Mutational analysis of a nanobody designed against a DUF551 protein

The target was a DUF551 domain-containing protein from Enterobacterales, possibly represented here by a single domain. Its binding site combined hydrophobic strand residues with loops carrying both polar and nonpolar side chains.

Target sequence: MNWIKTSKKMPPFGQAVLVVYGQHIQKITYEIIHCDNTNELRWFPHNNSDHDSADLETFDYWMPLSALPQPPEE

Starting nanobody (VHH) sequence: QVQLQQSGGGLVQAGGSLRLSCAASGRTFSIIYTGWFRQAPGKEREFVGGIEWGGGSTTYADSVRGRFTISRDDAKATVYLQMNSLKPEDTAVYYCATVVTDGPLRPEDITVIWGQGTQVTVSS

The predicted pose of the binder on its target:
């Protein structure tokens, strides 16, 4: 499985995923949460309070933690 | 080049414990995420759990939650899978897989390095 473009499909809410910003895989995982106060969807660091939330547009691509690509045929 | 060295498997009686290790080595890389997977004979590979390297947050499959624990040693670039309360159903070859980066990536690409696999056998 390759990276999923966020504009085509979002991850399930509350599920931690790998994300890409500016062509770089981020070292922490994020989840999408619906923010009641602003009625918007945002990325939140999964189980990590040291990083800020981000606008939905911030991470162009994501990947499930459970579906890493298998090694090349050999 | 990044290499993964797995260790720690073996034969154990039901109810027992084992600790698997997955050590990364090699030239210039940044480790992003390490996942554990397992495959029993005649079955598809299944996700066991994983750990992010930035914040250390862990995720587990329901079948192992509460029995398996994933931890890491940053200085050794090593991830551990502590398996407790083992059941015959846990018998499988266990693989670690590590997501790494050494620079910008194209959106369709990902660099995942897989370990060689370690047999775990749980007898009843």
């Amino acid at each position: 499985m390759n990276w999923i473009k966020t504009s085509k499909k979002m991850p399930p809410f509350g599920q931690a995923v790998l994300v890409v910003y500016g062509q770089h895989i981020q070292k922490i995982t994020y989840e999408i949460i619906h923010c009641d106060n602003t009625n918007e969807l945002r990325w939140f660091p999964h189980n990590n309070s040291d990083h800020d939330s981000a606008d939905l547009e911030t991470f162009d691509y994501w990947m499930p933690l459970s579906a890493l690509p298998q090694p090349p045929e050999e | 080049q990044v290499q993964l060295q797995q260790s720690g498997g073996g034969l154990v009686q039901a109810g027992g414990s084992l600790r698997l290790s997955c050590a990364a080595s090699g030239r210039t890389f940044s480790i992003i995420y390490t996942g554990w997977f397992r495959q029993a004979p005649g079955k598809e590979r299944e996700f066991v759990g994983g750990i992010e390297w930035g914040g250390g947050s862990t995720t587990y499959a329901d079948s192992v939650r509460g029995r398996f624990t994933i931890s890491r040693d940053d200085a050794k670039a090593t991830v551990y899978l502590q398996m407790n309360s083992l059941k015959p159903e846990d018998t499988a070859v266990y693989y670690c897989a590590t997501v790494v980066t050494d620079g910008p990536l194209r959106p369709e690409d990902i660099t995942v390095i897989w370990g060689q696999g370690t047999q775990v056998t749980v007898s009843s």

All structures and binding outcomes were computational predictions, and none was measured experimentally. Residues were numbered sequentially along each chain, without an antibody numbering scheme. The starting binder met the target through all three complementarity-determining regions (CDRs) and part of its framework. Each mutant was built from, and compared with, the running best, initially the starting design.

The CDR2 mutant p.Gly54Arg ranked far worse than the starting design. Binder Gly54 had formed a backbone-to-backbone hydrogen bond with target Lys27, whereas the mutant could not be placed on the target with confidence. A bulky, positively charged side chain may have been poorly tolerated beside that lysine, although no reliable contacts were available to confirm this.

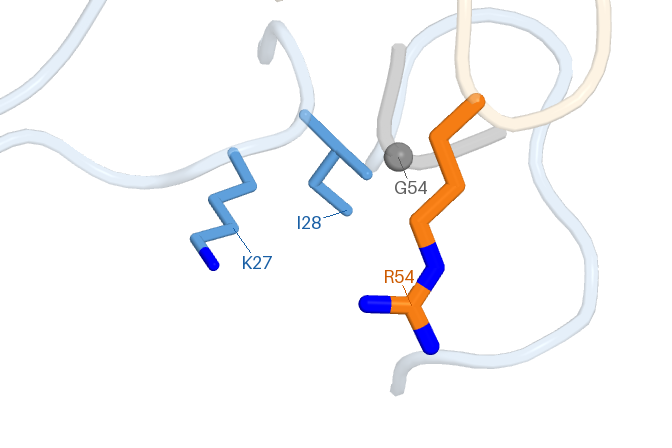
Close-up of p.Gly54Arg, with the old residue in gray, the new side chain in orange, and target Lys27 and Ile28 in blue. These views use one predicted model apiece and draw its polar contacts as dashes; some don't hold up in repeat predictions, and the text doesn't count them.

The mutant p.Ser30Asn + p.Ala97Ser, altered in CDR1 and CDR3, underperformed in silico. Before and after mutation, these positions only grazed target Lys27 and Leu68, respectively. Elsewhere, binder Tyr33 lost its packing against target Leu68, and the backbone hydrogen bond of binder Leu105 moved from target Gln23 to Ile25. The cost may have been indirect and could not be assigned to either mutation.

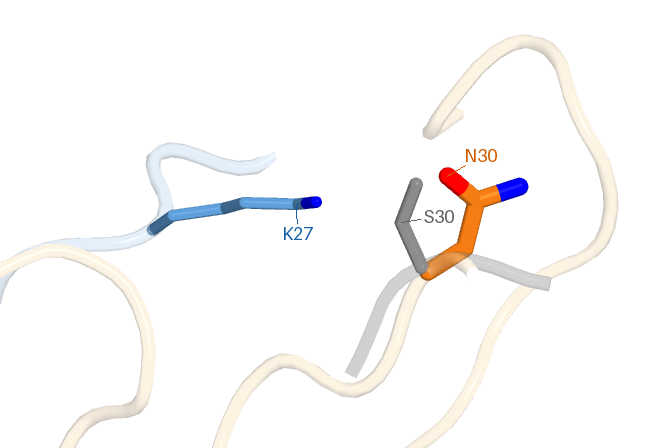
The p.Ser30Asn mutation beside target Lys27.

In CDR1, p.Ser30Glu was predicted to be harmless but offered no gain, and it was not retained. Where serine had hardly reached target Lys27, the longer, negatively charged glutamate formed a salt bridge. Other changes may have offset this, including the loss of packing by binder Ile32 on target Lys27 and by binder Leu105 on target Ile25.

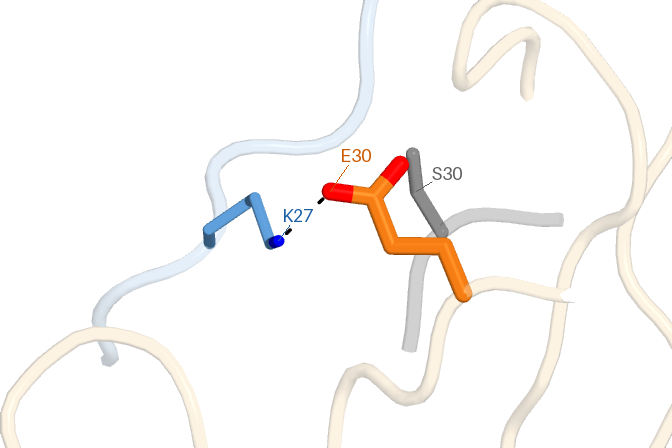
The p.Ser30Glu mutation with target Lys27.

The CDR2 mutant p.Glu52Asp outperformed the starting design in silico and became the running best. Aspartate kept the hydrogen bonding to the backbone and side chain of target Thr29, while packing against Lys27 and Thr29 instead of Ile28. Binder Ser57 also gained a hydrogen bond to the backbone of target Asn47. Carrying the same charge on a shorter side chain probably let CDR2 sit more comfortably against these polar loops.

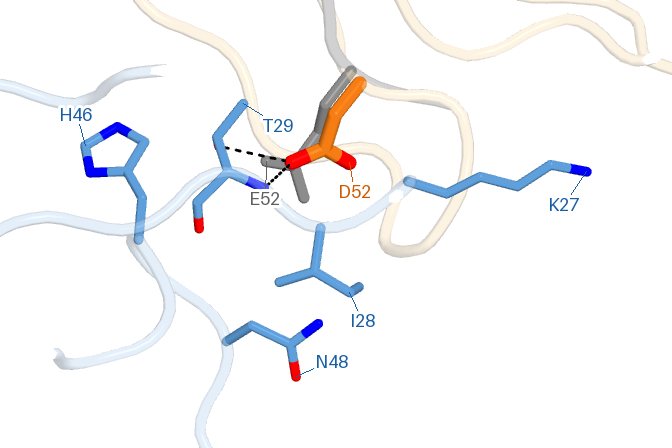
The p.Glu52Asp mutation among target Lys27, Ile28, Thr29, His46 and Asn48.

In CDR3, p.Leu105Trp was predicted to improve binding and was carried forward alongside Asp52. Leucine had rested against target Ile25. Tryptophan preserved that contact and the backbone hydrogen bond to target Gln23, and extended its packing to Trp3, Val20, Gln23 and Tyr61. Its broad indole ring appeared to cover this largely hydrophobic patch more fully, outweighing a lost contact between binder Pro104 and target His24.

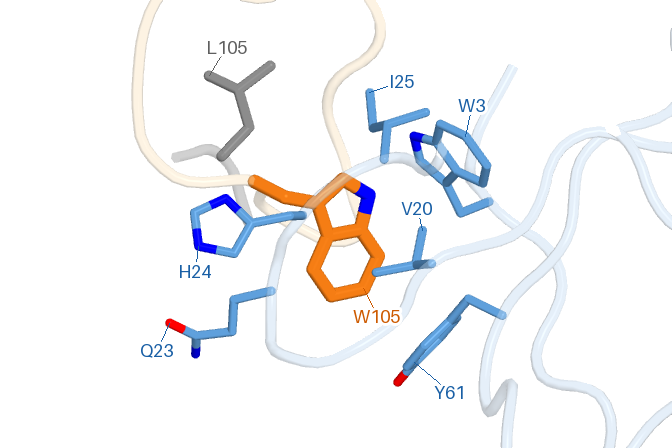
The p.Leu105Trp mutation with target Trp3, Val20, Gln23, His24, Ile25 and Tyr61.

The mutant p.Tyr33Asp + p.Val99Ser ranked far worse than the running best. Binder Tyr33 in CDR1 had lain against target Leu18, Leu65 and Leu68, and Val99 in CDR3 had shared Leu18 and Leu68. No reliable binding arrangement emerged for the mutant. Small charged or polar groups were presumably a poor match for the leucine cluster, but this comparison did not separate the two mutations.

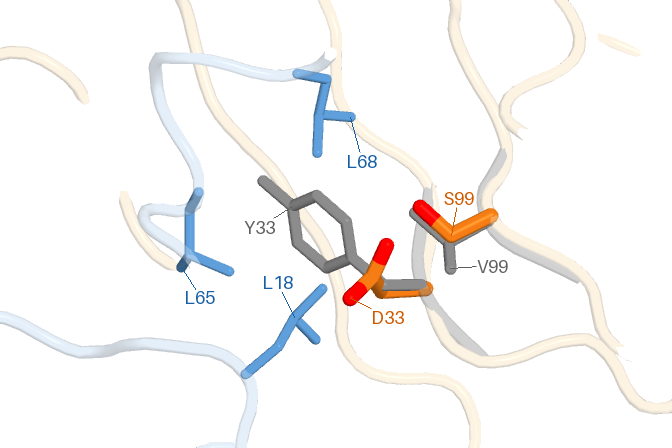
The p.Tyr33Asp + p.Val99Ser mutant overlaid on the earlier design's pose, with target Leu18, Leu65 and Leu68.

Together, p.Ser30Ile + p.Trp105Gly were predicted to impair binding. In CDR1, isoleucine replaced serine's hydrogen bond to target Lys27 with a packing contact. In CDR3, glycine gave up all the tryptophan's packing, and its backbone bonded to target Ile25 instead of Gln23. Binder Pro107 shifted from target Tyr61 to Trp3 and Val20. Loss of the indole was a plausible cause, though position 30 could also have contributed.

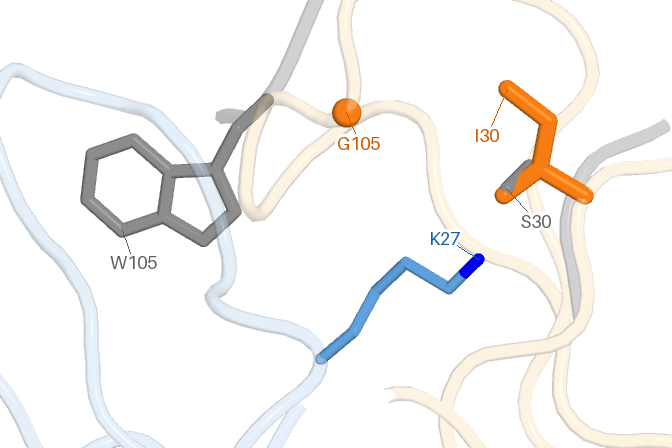
The p.Ser30Ile + p.Trp105Gly mutant with the previous binder overlaid on its pose, showing target Lys27.

The CDR3 mutant p.Ile110Ala underperformed in silico. Isoleucine had nestled against target Trp3, Met63 and Pro69, while alanine made only glancing contact with Met1 and Ile25. Binder Trp105 also lost its packing against target Trp3. A methyl group seemed too small to fill this hydrophobic space and support the surrounding loop.

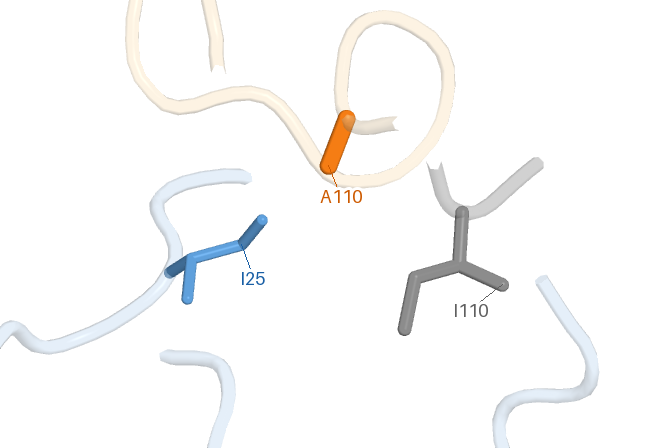
The p.Ile110Ala mutant with the previous binder overlaid on its pose, showing target Ile25.

In CDR2, p.Gly54Asp was predicted to be harmful. Aspartate kept the backbone hydrogen bond with target Lys27 and added packing against Lys27 and Ile28, but binder Ser30 lost its hydrogen bond to that lysine and binder Asp52 its packing on it. Because oppositely charged replacements both ranked worse, arginine much more so, the position probably favored the small size or backbone freedom of glycine.

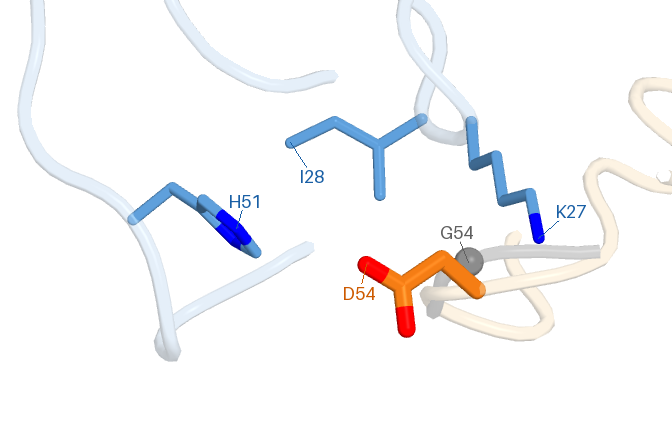
The p.Gly54Asp mutation near target Lys27, Ile28 and His51.

On its own, p.Tyr33Asp greatly underperformed the running best in silico. Without the CDR1 aromatic ring that had covered target Leu18, Leu65 and Leu68, the complex again could not be modelled confidently. This mutation therefore sufficed for a large decline even with binder Val99 intact, consistent with lost packing and the cost of burying a charge among leucines.

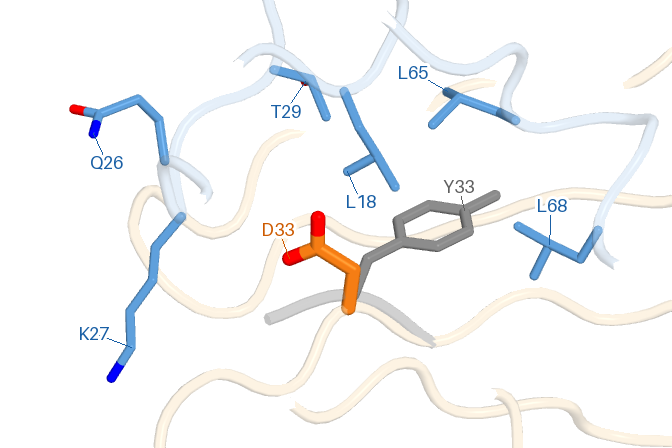
The p.Tyr33Asp mutant overlaid on the earlier design's pose, with target Leu18, Gln26, Lys27, Thr29, Leu65 and Leu68.

The CDR2 mutant p.Ser57Asn ranked about level with the running best and was not kept. Like serine, asparagine hydrogen-bonded to the backbone of target His46 and lay against His46 and Asn47. Either small polar side chain appeared to suit this loop.

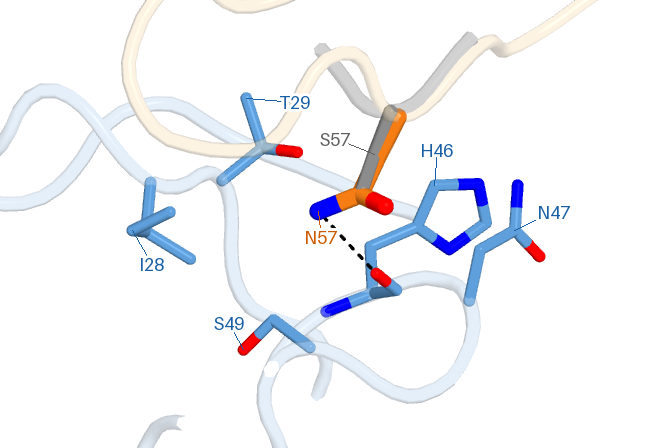
The p.Ser57Asn mutation with target Ile28, Thr29, His46, Asn47 and Ser49.

In CDR3, p.Ile110Leu was predicted to be harmless, leaving the running best unchanged. Leucine reproduced the contacts of isoleucine with target Trp3, Met63 and Pro69. Taken with the alanine result, this suggested that hydrophobic bulk mattered more here than the exact branching of the side chain.

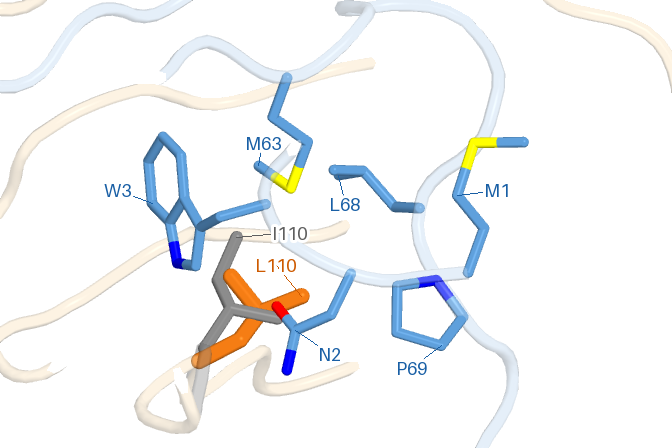
The p.Ile110Leu mutation among target Met1, Asn2, Trp3, Met63, Leu68 and Pro69.

The mutant p.Trp53Phe + p.Thr101Ser ranked better, and both mutations joined the running best. Position 53 in CDR2 only brushed target Lys27 with either ring, and position 101 in CDR3 went from grazing target Ile25 to having no consistent contact. The backbone of binder Phe29 gained a hydrogen bond to target Lys27, and binder Ile110 reached target Met1, while binder Ser30 and Trp105 lost their hydrogen bonds. These mixed changes did not clearly explain the gain, and neither mutation could be credited alone.

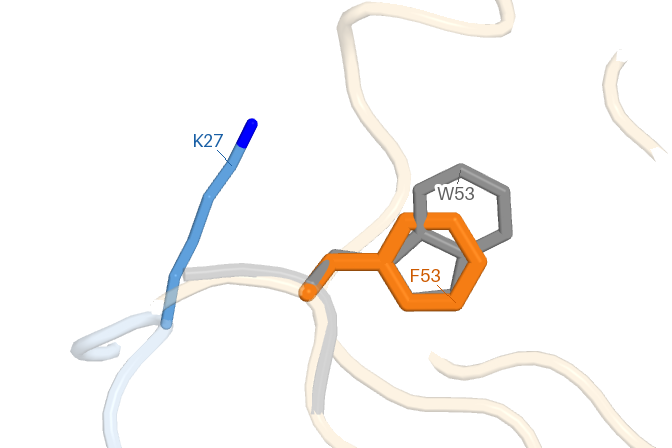
The p.Trp53Phe mutation beside target Lys27.

The CDR2 mutation p.Thr59His was predicted to impair binding. Threonine had hydrogen-bonded to target His46 while touching Leu65. Histidine packed against both but lacked the hydrogen bond, and the backbone of neighboring binder Thr58 also lost its bond to His46. The larger ring probably disturbed a polar arrangement that packing could not replace.

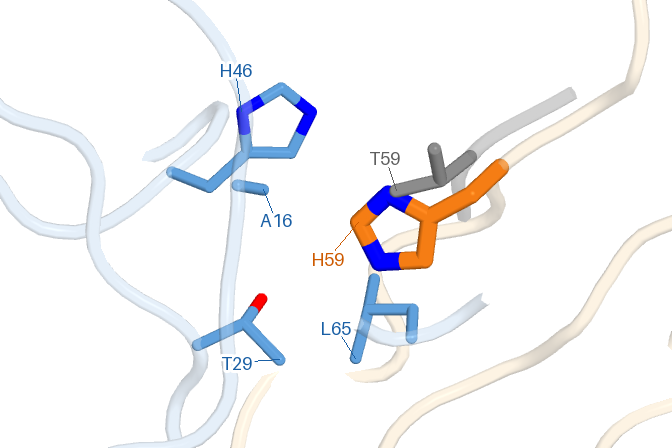
The p.Thr59His mutation with target Ala16, Thr29, His46 and Leu65.

With p.Arg106Gly in CDR3, the binder ranked worse. Both residues made only marginal contact with target Trp3, so direct interactions explained little. Binder Ile110 did lose its packing against target Met1, and glycine may have loosened the loop that positioned it.

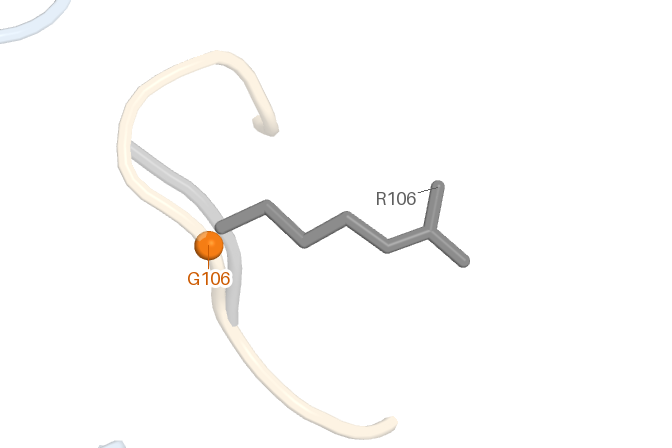
The p.Arg106Gly mutation, with no target residue near enough to be drawn.

At the adjacent CDR3 position, p.Pro107Arg was neutral in silico and was not adopted. Arginine preserved the backbone hydrogen bond with target Trp3 and the packing against Tyr61, and binder Trp105 regained its backbone bond to target Gln23. The contacts at this position apparently did not require the proline ring.

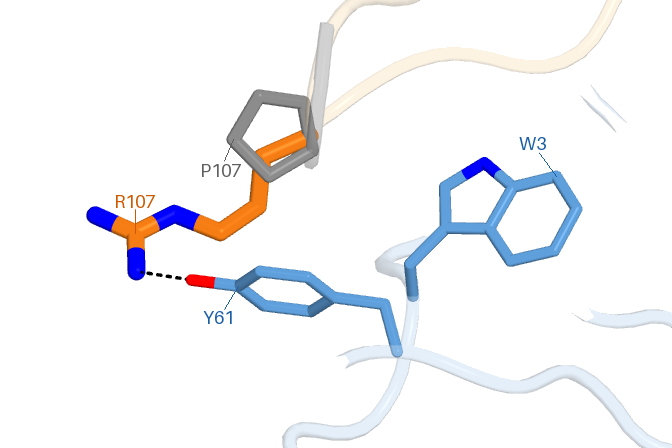
The p.Pro107Arg mutation with target Trp3 and Tyr61.

In CDR2, p.Gly55Ser was predicted to be very harmful. Glycine had only skimmed target Ile28 and Asn48, and serine added just a faint contact with Lys27. Changes spread further, however: binder Tyr33 exchanged target Leu68 for Thr29, and target His46 lost its packing with binder Ser57 and its hydrogen bond with binder Thr58. Despite new contacts from binder Asp52 and Phe53, serine may have distorted a loop shape that depended on glycine.

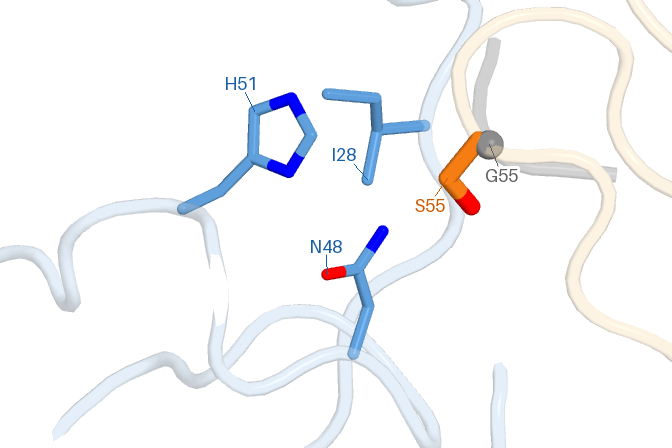
The p.Gly55Ser mutation near target Ile28, Asn48 and His51.

The best design overall carried p.Glu52Asp + p.Trp53Phe + p.Thr101Ser + p.Leu105Trp. It ranked far better than the starting nanobody, and its interface was predicted with moderate confidence.

Final sequence: QVQLQQSGGGLVQAGGSLRLSCAASGRTFSIIYTGWFRQAPGKEREFVGGIDFGGGSTTYADSVRGRFTISRDDAKATVYLQMNSLKPEDTAVYYCATVVSDGPWRPEDITVIWGQGTQVTVSS

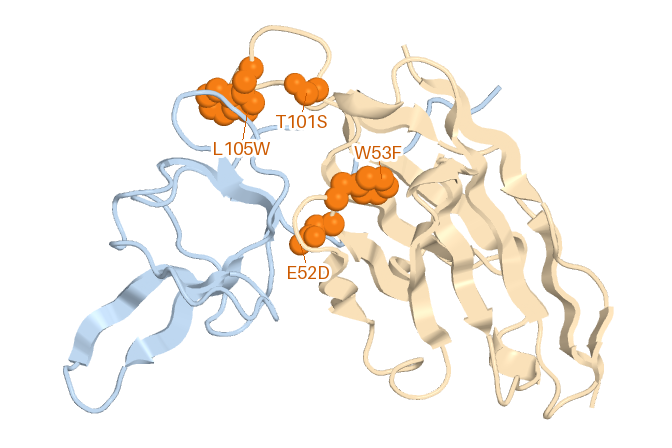
The whole final complex, with the target in pale blue, the binder in pale orange, and side chains differing from the start as orange spheres.

Overall, the predictions favored a binder that covered the target's hydrophobic surfaces with large, mostly nonpolar side chains. Binder Tyr33 lay over target Leu18, Leu65 and Leu68, binder Trp105 spanned target Trp3, Val20, Ile25 and Tyr61, and isoleucine or leucine at position 110 met target Trp3, Met63 and Pro69. Binder framework residues Phe37, Phe47 and Trp114 extended this packing but were not varied. Against the polar loops bearing target Thr29 and His46, the models preferred compact hydrogen-bonding residues in the binder: aspartate at 52, serine or asparagine at 57, and threonine at 59. Binder Phe53 and Ser101 were supported only as a pair.

The predictions disfavored aspartate at binder position 33, a small side chain at 110, histidine at 59 and glycine at 106, and they did not reward an added salt bridge from position 30 to target Lys27. They also favored leaving binder Gly54 and Gly55 intact, since every replacement tried there ranked worse, even when it brought new contacts.